The target is a DUF4258 domain-containing protein. Its site spans a helix near the N-terminus, the face of a beta sheet and neighbouring loops, and is rich in lysine and arginine.

Target sequence: MNILFSEHAIFEINRRNIEKEEIENLVKNLQQKLAAKKNRIIIQGKYVDNSQNKEMLLRVIGEELESSFYVITTYKTSKIDKYWEGKNNESNL

Starting antibody Fv: VH: QVQLVQSGAEVKKPGASVKVSCKASGYTDDDFEDNWVRQAPGQGLEWMGWIFPDEGNTDYAQKVQGRVTMTADTSTSTAYMDLRSLRSDDTAVYYCARAFLTYEGWIIYVWGQGTTVTVSS VL: DIVMTQTPLSLSVTPGQPASISCKSSQSLSVSAYPSLLYWYLQKPGQPPQLLIYEASNRFSGVPDRFSGSGSGTDFTLKISRVEAEDVGIYYCMQRLEFRITFGQGTKVEIK

In silico complex, binder last:
């Protein structure tokens, strides 16, 4: 699967010190996938952020195309619990 | 609901520096970035730069690059804009404006009240 | 930097009549994302700017439905279906495509 980036996503990656490889790893090794407005999807997952040296959540907003995933924008956040689906995952078992 | 309260008016001579503060109050669990925007008398809005307080990363408008430093003290929830080598055309109202991260991106919708800086001999 | 050009720069409107403000960018604001990274602000006399429209067409919370935004690419429009006295002020379009924000020159709206 090819991963394509909008110009806006490239600027966000650069200004926030997000490694492009982390986005590629997340898309290949899916953790959570959520529906978003206007037929977009959100791919999100936990990772260890090298610049902040701690666990963070990477959120990737994009579109699935036939042979590609198109990244519209992305961001990282330390506020994992705000966005993580199934905060009660352990209680669901 | 977050509020941004800025430091008071300043009168400076050409060649001096000014440091404007912007203190946030109120609760939110949203990620945010701070922007600085100025407005000369009778003129439009001019963006000066942004800062991510948690990382300290910044970017500045070309017109002020080299003369401006934006900083933040996360322990006091206060952002600062330091403009050096002041000229008369730096006379303006200086605003801090906070962008909040939503699932649709960064949206600026909270502004400080503004700080008037007058540069005159 | 992306240049934002507003027209008209001044608009005098009879109360209750529609108003339309154009904003043109020097490059497409839609190329990098589905949402056009175009925003509209109103600055009322003596006040800081307040957000009206984000991402070209979405009304911000609490903004009356007489305000609507439209457009894509390089051409954007803010419409006020019926201008009221509280709508007086200067309207700015703004772009954030590269996070280096630029504003249009502003459009002053007055009641005549």
């Amino acid at each position: 699967m090819n991963i394509l980036f909008s110009e806006h996503a490239i600027f966000e990656i650069n200004r926030r010190n997000i490694e492009k490889e982390e986005i590629e790893n997340l898309v290949k090794n899916l953790q959570q996938k959520l529906a978003a407005k206007k037929n977009r999807i959100i791919i999100q997952g936990k990772y260890v952020d090298n610049s902040q040296n701690k666990e963070m959540l990477l959120r990737v907003i994009g579109e699935e195309l036939e042979s590609s995933f198109y990244v519209i924008t992305t961001y990282k956040t330390s506020k994992i619990d705000k966005y993580w689906e199934g905060k009660n995952n352990e209680s669901n078992l | 609901q977050v509020q941004l309260v800025q430091s008071g008016a300043e009168v400076k001579k050409p060649g001096a520096s000014v440091k404007v503060s912007c203190k946030a109050s109120g609760y939110t669990d949203d990620d945010f970035e701070d922007n600085w925007v100025r407005q000369a008398p009778g003129q439009g809005l001019e963006w000066m730069g942004w800062i991510f307080p948690d990382e300290g990363n910044t970017d500045y408008a070309q017109k002020v690059q080299g003369r401006v430093t934006m900083t933040a003290d996360t322990s006091t929830s206060t952002a600062y804009m330091d403009l050096r080598s002041l000229r008369s055309d730096d006379t303006a109202v200086y605003y801090c404006a906070r962008a909040f991260l939503t699932y649709e991106g960064w949206i600026i919708y909270v502004w400080g009240q503004g700080t008037t800086v007058t540069v005159s001999s | 930097d992306i240049v934002m050009t507003q027209t008209p720069l001044s608009l005098s409107v009879t109360p209750g009549q529609p108003a339309s403000i154009s904003c043109k960018s020097s490059q497409s604001l839609s190329v990098s994302a589905y949402p056009s990274l175009l925003y509209w602000y109103l600055q009322k006399p003596g006040q800081p700017p307040q957000l009206l429209i984000y991402e070209a067409s979405n009304r911000f919370s609490g903004v009356p439905d007489r305000f609507s935004g439209s457009g894509s690419g390089t051409d954007f429009t803010l419409k006020i279906s019926r201008v009221e006295a509280e709508d007086v002020g200067i309207y700015y379009c703004m772009q954030r495509l590269e996070f280096r924000i630029t504003f249009g020159q502003g459009t002053k709206v007055e009641i005549k």

All structures here are predictions, and the effect of each substitution is inferred from the modelled interface, not measured. Numbering runs sequentially along each chain. Binder residues are marked heavy or light, and all others belong to the target.

## Trial 1: H2 and L3

With heavy W50Q and light R96T/F99Y, computed binding goes down sharply. Heavy W50 lies against target R15, whereas glutamine offers a hydrogen bond. Light Y99 keeps F11 and R15 but loses H8 and E12. Light T96 removes a positive charge near R15, but any relief seems outweighed, perhaps by lost packing.

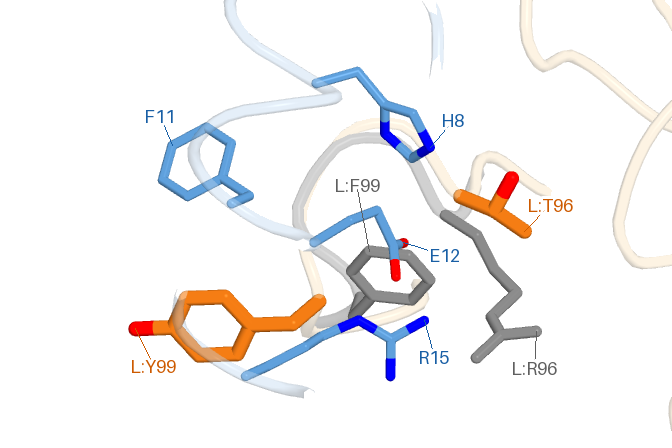
Light F99Y and R96T beside target H8, F11, E12 and R15, with old side chains gray, new ones orange and target residues blue. Dashes in these pictures mark polar contacts in a single prediction; the text follows the consensus of the predictions, so the two can differ.

## Trial 2: H2 and L3

Heavy W50G with light E98L/F99Q also sends computed binding far down. Glycine leaves nothing to cover R15, light L98 moves from F11 to E7, and light Q99 only grazes F11. Both trials remove heavy W50, suggesting its broad ring matters, though neither isolates it.

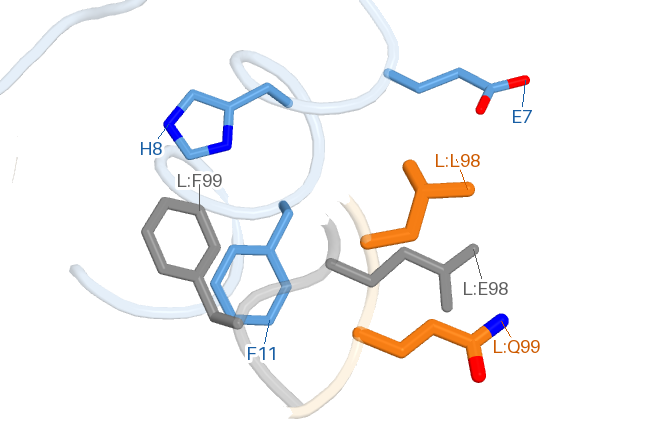
Light F99Q and E98L near target E7, H8 and F11, with the old binder overlaid on the new pose.

## Trial 3: H3

Heavy E104F alone makes computed binding go up. The glutamate's salt bridge to K37 gives way to a ring resting on R40. Arginine's flat guanidinium group is a good partner for aromatics, which may explain why an uncharged residue suits this basic patch. This becomes the running best.

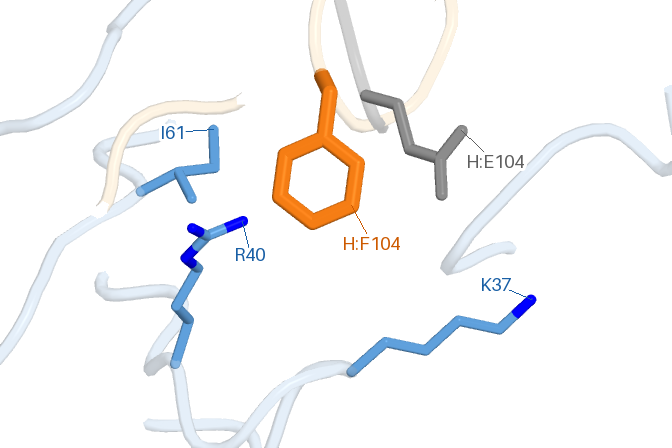
Heavy E104F with target K37, R40 and I61.

## Trial 4: H2 and H3

After heavy D54E/E55D/W106L, computed binding goes down steeply. Beforehand, heavy E55 forms a salt bridge with R16, heavy W106 hydrogen-bonds to E12, and heavy D54 brushes Q52. The variant cannot be placed reliably on the target, so its contacts offer no explanation.

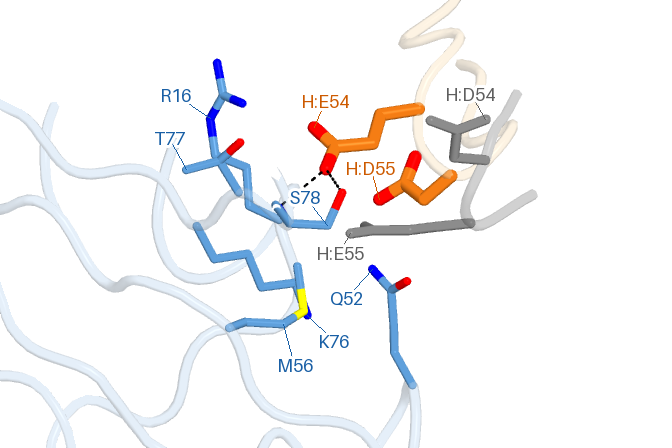
Heavy E55D and D54E with target R16, Q52 and K76.

## Trial 5: L1, L2 and L3

Light P35V/N58D/F99P takes computed binding up, and all three substitutions join the running best. Light D58 makes a salt bridge to K38 where asparagine had no stable partner, a plausible source of the gain. Light P99 retains F11 and R15 while giving up H8 and E12, so an aromatic seems dispensable there. Light V35 only skims K38, but nearby light V31 now meets I72 and light S32 hydrogen-bonds to R40.

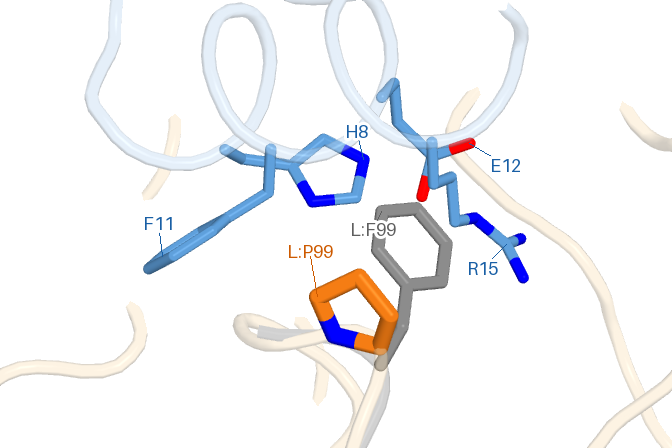
Light F99P with target H8, F11, E12 and R15.

## Trial 6: H3 and L3

Combining heavy Y103D/Y109D with light R96N brings computed binding down. Heavy D103 keeps I42 and pairs with R59, but gives up the tyrosine's contacts with A36, K37 and E90. Heavy D109 loses L93, and light N96 hardly reaches H8. The combined loss of packing may outweigh the new salt bridge.

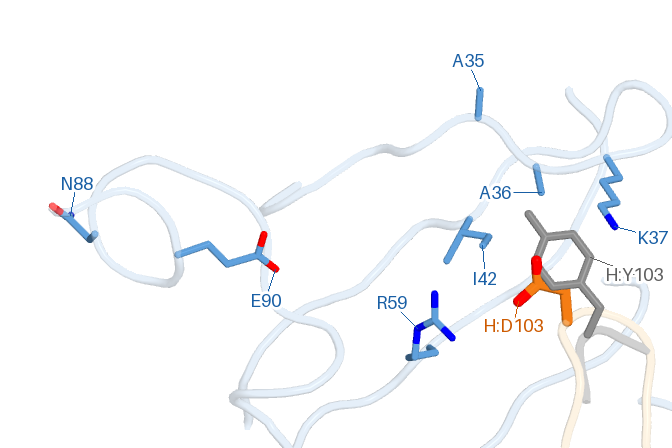
Heavy Y103D among target A36, K37, I42, R59 and E90.

## Trial 7: H2, H3 and L1

For heavy N57E/W106P plus light S32E, computed binding goes down a long way. Heavy E57 trades a hydrogen bond to the R15 backbone for salt bridges with R16 and K76. Light E32 pairs with R40 but sits near the acidic E63. Heavy P106 loses the E12 bond and may distort its loop, since heavy F104 leaves R40 and I61. Extra salt bridges do not guarantee a better prediction.

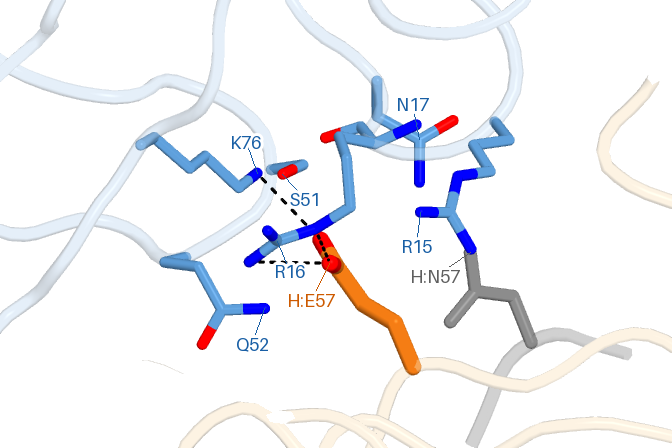
Heavy N57E with target R15, R16 and K76.

## Trial 8: H2 and H3

With heavy D54E/Y103D/W106L, computed binding goes up, giving a new running best. Heavy D103 again touches I42 and pairs with R59. Heavy L106 gives up the E12 hydrogen bond, and heavy E54 stays peripheral. Elsewhere, heavy D30 gains hydrogen bonds to T77 and Y83.

Each substitution has already appeared in a losing combination. That shifts suspicion to their earlier companions: heavy E55D in trial 4, and heavy Y109D or light R96N in trial 6.

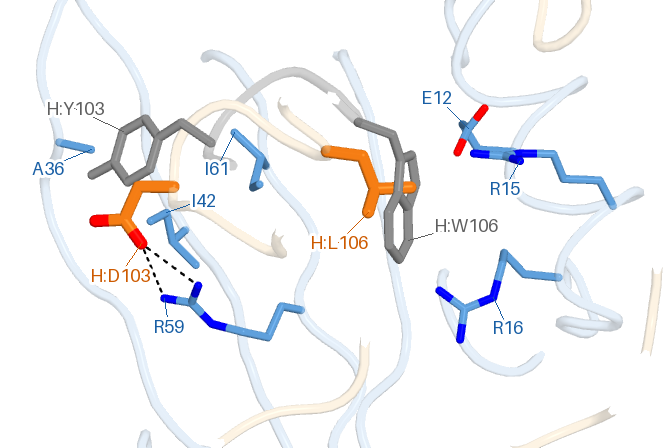
Heavy Y103D and W106L with target E12, R15, I42 and R59.

## Trial 9: H2

The single substitution heavy F52Y moves computed binding down. Phenylalanine lies against both R15 and R16, while tyrosine hydrogen-bonds to R16 and leaves R15. Heavy D30 also loses its bonds to T77 and Y83, so accommodating the hydroxyl may disturb the neighbouring loop.

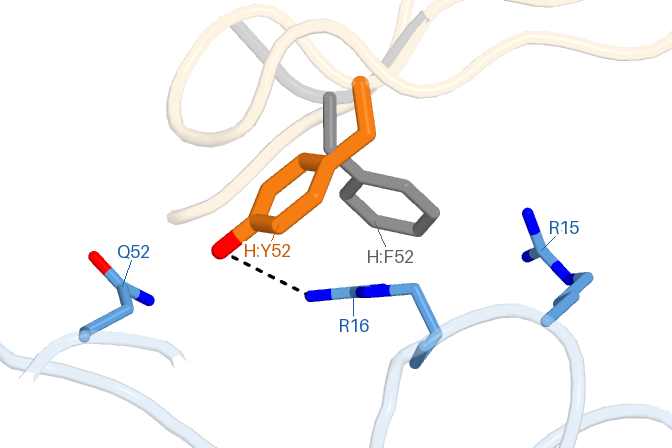
Heavy F52Y with target R15, R16 and Q52.

## Trial 10: H1, H2 and H3

Under heavy D30T/E55N/G105L, computed binding goes down. Heavy T30 loses the aspartate's whole network, including its K82 salt bridge. Heavy N55 exchanges N17, S51, Q52 and K76 for a bond to the R15 backbone. Heavy L105 reaches T73, and the pose shifts. Removing acids that face lysines is a likely cost.

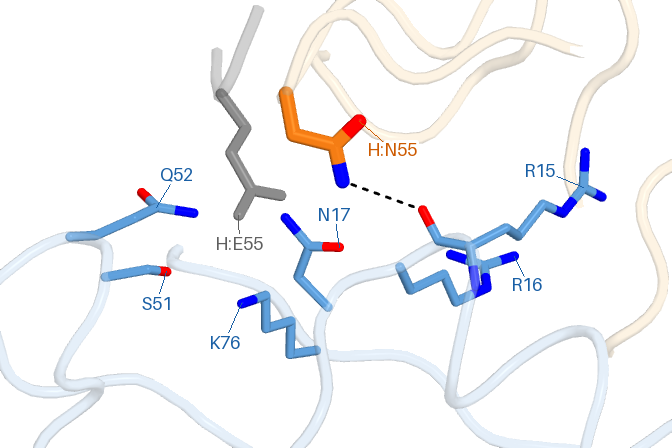
Heavy E55N with target R15, N17, S51 and K76.

## Trial 11: H2 and H3

Heavy E55D/L101P/T102I sends computed binding down. Heavy D55 keeps the charge but merely brushes Q52. Heavy P101 still rests on Y75, while heavy I102 loses the backbone hydrogen bond to it. Heavy D103 switches from R59 to K37, so either loop could be responsible.

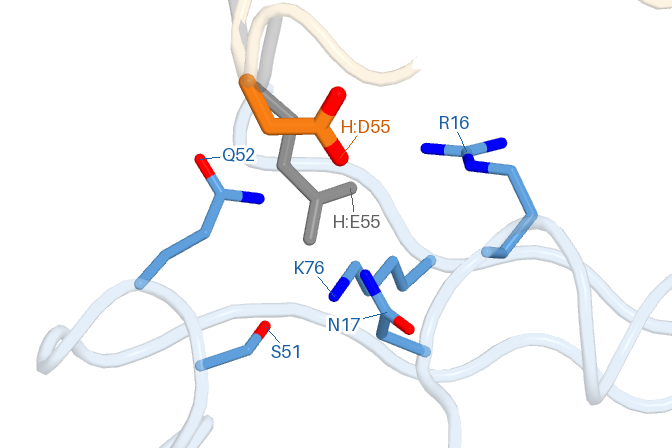
Heavy E55D with target N17, S51, Q52 and K76.

## Trial 12: H2

Heavy E55D by itself is enough to bring computed binding down. Aspartate is one methylene shorter than glutamate, and the K76 salt bridge and hydrogen bonds to N17 and S51 disappear. Heavy D30 loses contacts too. The position appears to need reach as well as charge, consistent with trials 4 and 11.

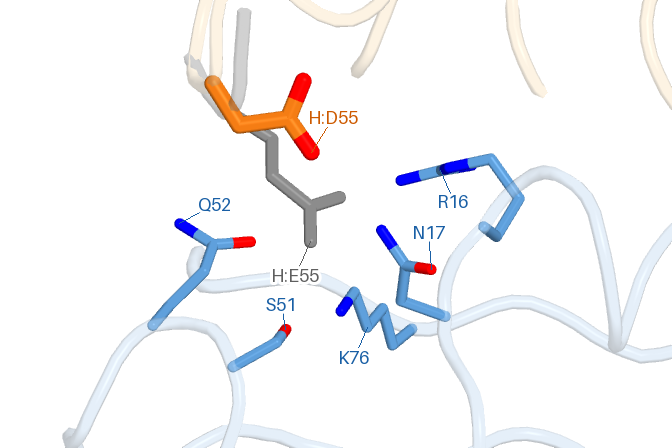
Heavy E55D beside target R16, N17, S51, Q52 and K76.

## Trial 13: H1, H3 and L1

When heavy E33D/T102I accompanies light V35T, computed binding goes down. Heavy D33 preserves the R15 salt bridge, but the pose shifts and heavy D30 loses K82. Heavy I102 again lacks the Y75 bond, and light T35 swaps hydrophobic contact with I72 for a hydrogen bond to R40. Any of these could contribute.

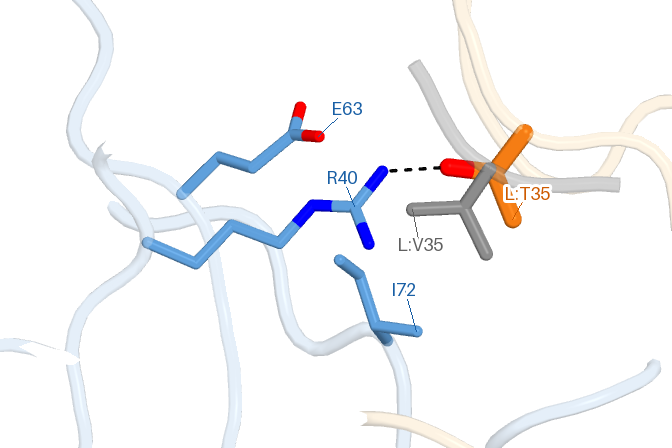
Light V35T with target R40, E63 and I72.

## Trial 14: H1 and L1

Heavy D30T/D31I with light Y34W drives computed binding far down. Heavy T30 still bonds to Y83 and heavy I31 still touches T77, but the salt bridges to K82 and K79 are gone. Light W34 extends beyond N39 to K38 and E63, apparently without making up for the missing acids.

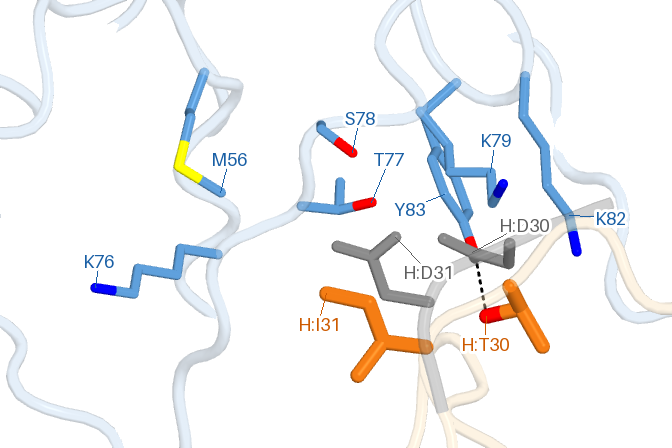
Heavy D31I and D30T with target T77, S78, K79, K82 and Y83.

## Trial 15: H1, H2 and L3

With heavy D30T/E55N and light R96N, computed binding goes down heavily. As in trial 10, the heavy substitutions forfeit salt bridges to K82 and K76. Light N96 also loses a backbone hydrogen bond to H8. Light R96 looks unfavourable beside R15, yet every trial replacing it loses, although always alongside other substitutions.

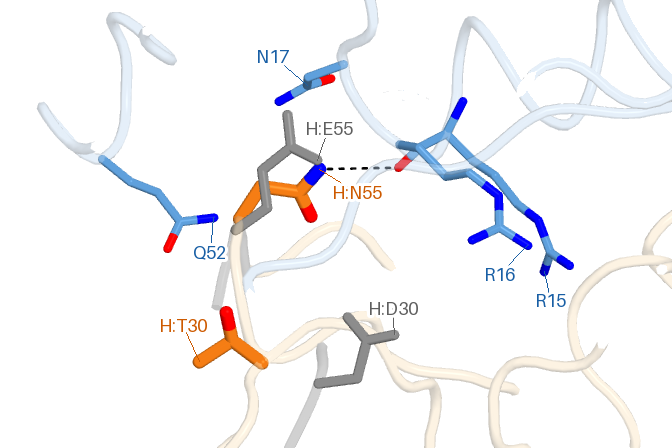
Heavy E55N and D30T with target R15, R16, N17 and Q52, the old binder overlaid on the new pose.

## The resulting design

The best design comes from trial 8. It carries heavy D54E/Y103D/E104F/W106L and light P35V/N58D/F99P, and its computed binding is far above the start, with a confidently modelled interface.

Final sequence: VH: QVQLVQSGAEVKKPGASVKVSCKASGYTDDDFEDNWVRQAPGQGLEWMGWIFPEEGNTDYAQKVQGRVTMTADTSTSTAYMDLRSLRSDDTAVYYCARAFLTDFGLIIYVWGQGTTVTVSS VL: DIVMTQTPLSLSVTPGQPASISCKSSQSLSVSAYVSLLYWYLQKPGQPPQLLIYEASDRFSGVPDRFSGSGSGTDFTLKISRVEAEDVGIYYCMQRLEPRITFGQGTKVEIK

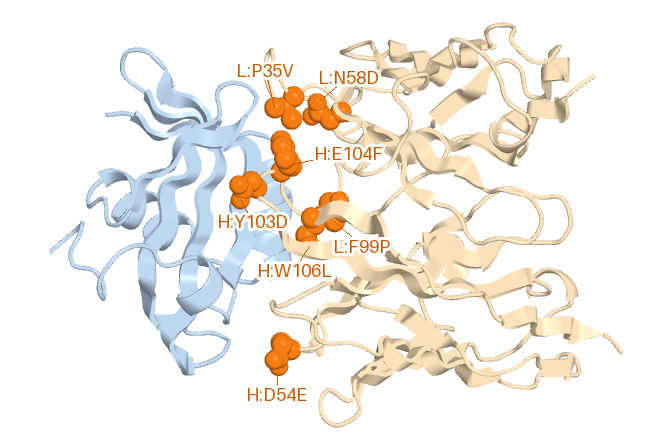
The final complex, with the target pale blue, the binder pale orange and side chains that differ from the start as orange spheres.

The predictions favor acids placed to reach the target's basic residues: heavy D29, D30 and D31 at K79 and K82, heavy E33 at R15, heavy E55 at K76, heavy D103 at R59, and light E55 and D58 at K38. They also favor aromatic rings against arginines, with heavy W50 and F52 at R15 and R16, and heavy F104 at R40. Compact nonpolar side chains fill in, with light V31 and V35 on I72 and light P99 on F11.

The clearest evidence, from single substitutions, supports phenylalanine at heavy 52 and 104 and glutamate at heavy 55. Avoid shortening that glutamate or adding a hydroxyl to heavy F52. Less directly, the predictions argue against neutralizing heavy D30 and D31, shrinking heavy W50, or assuming that any added acid will help on a basic surface.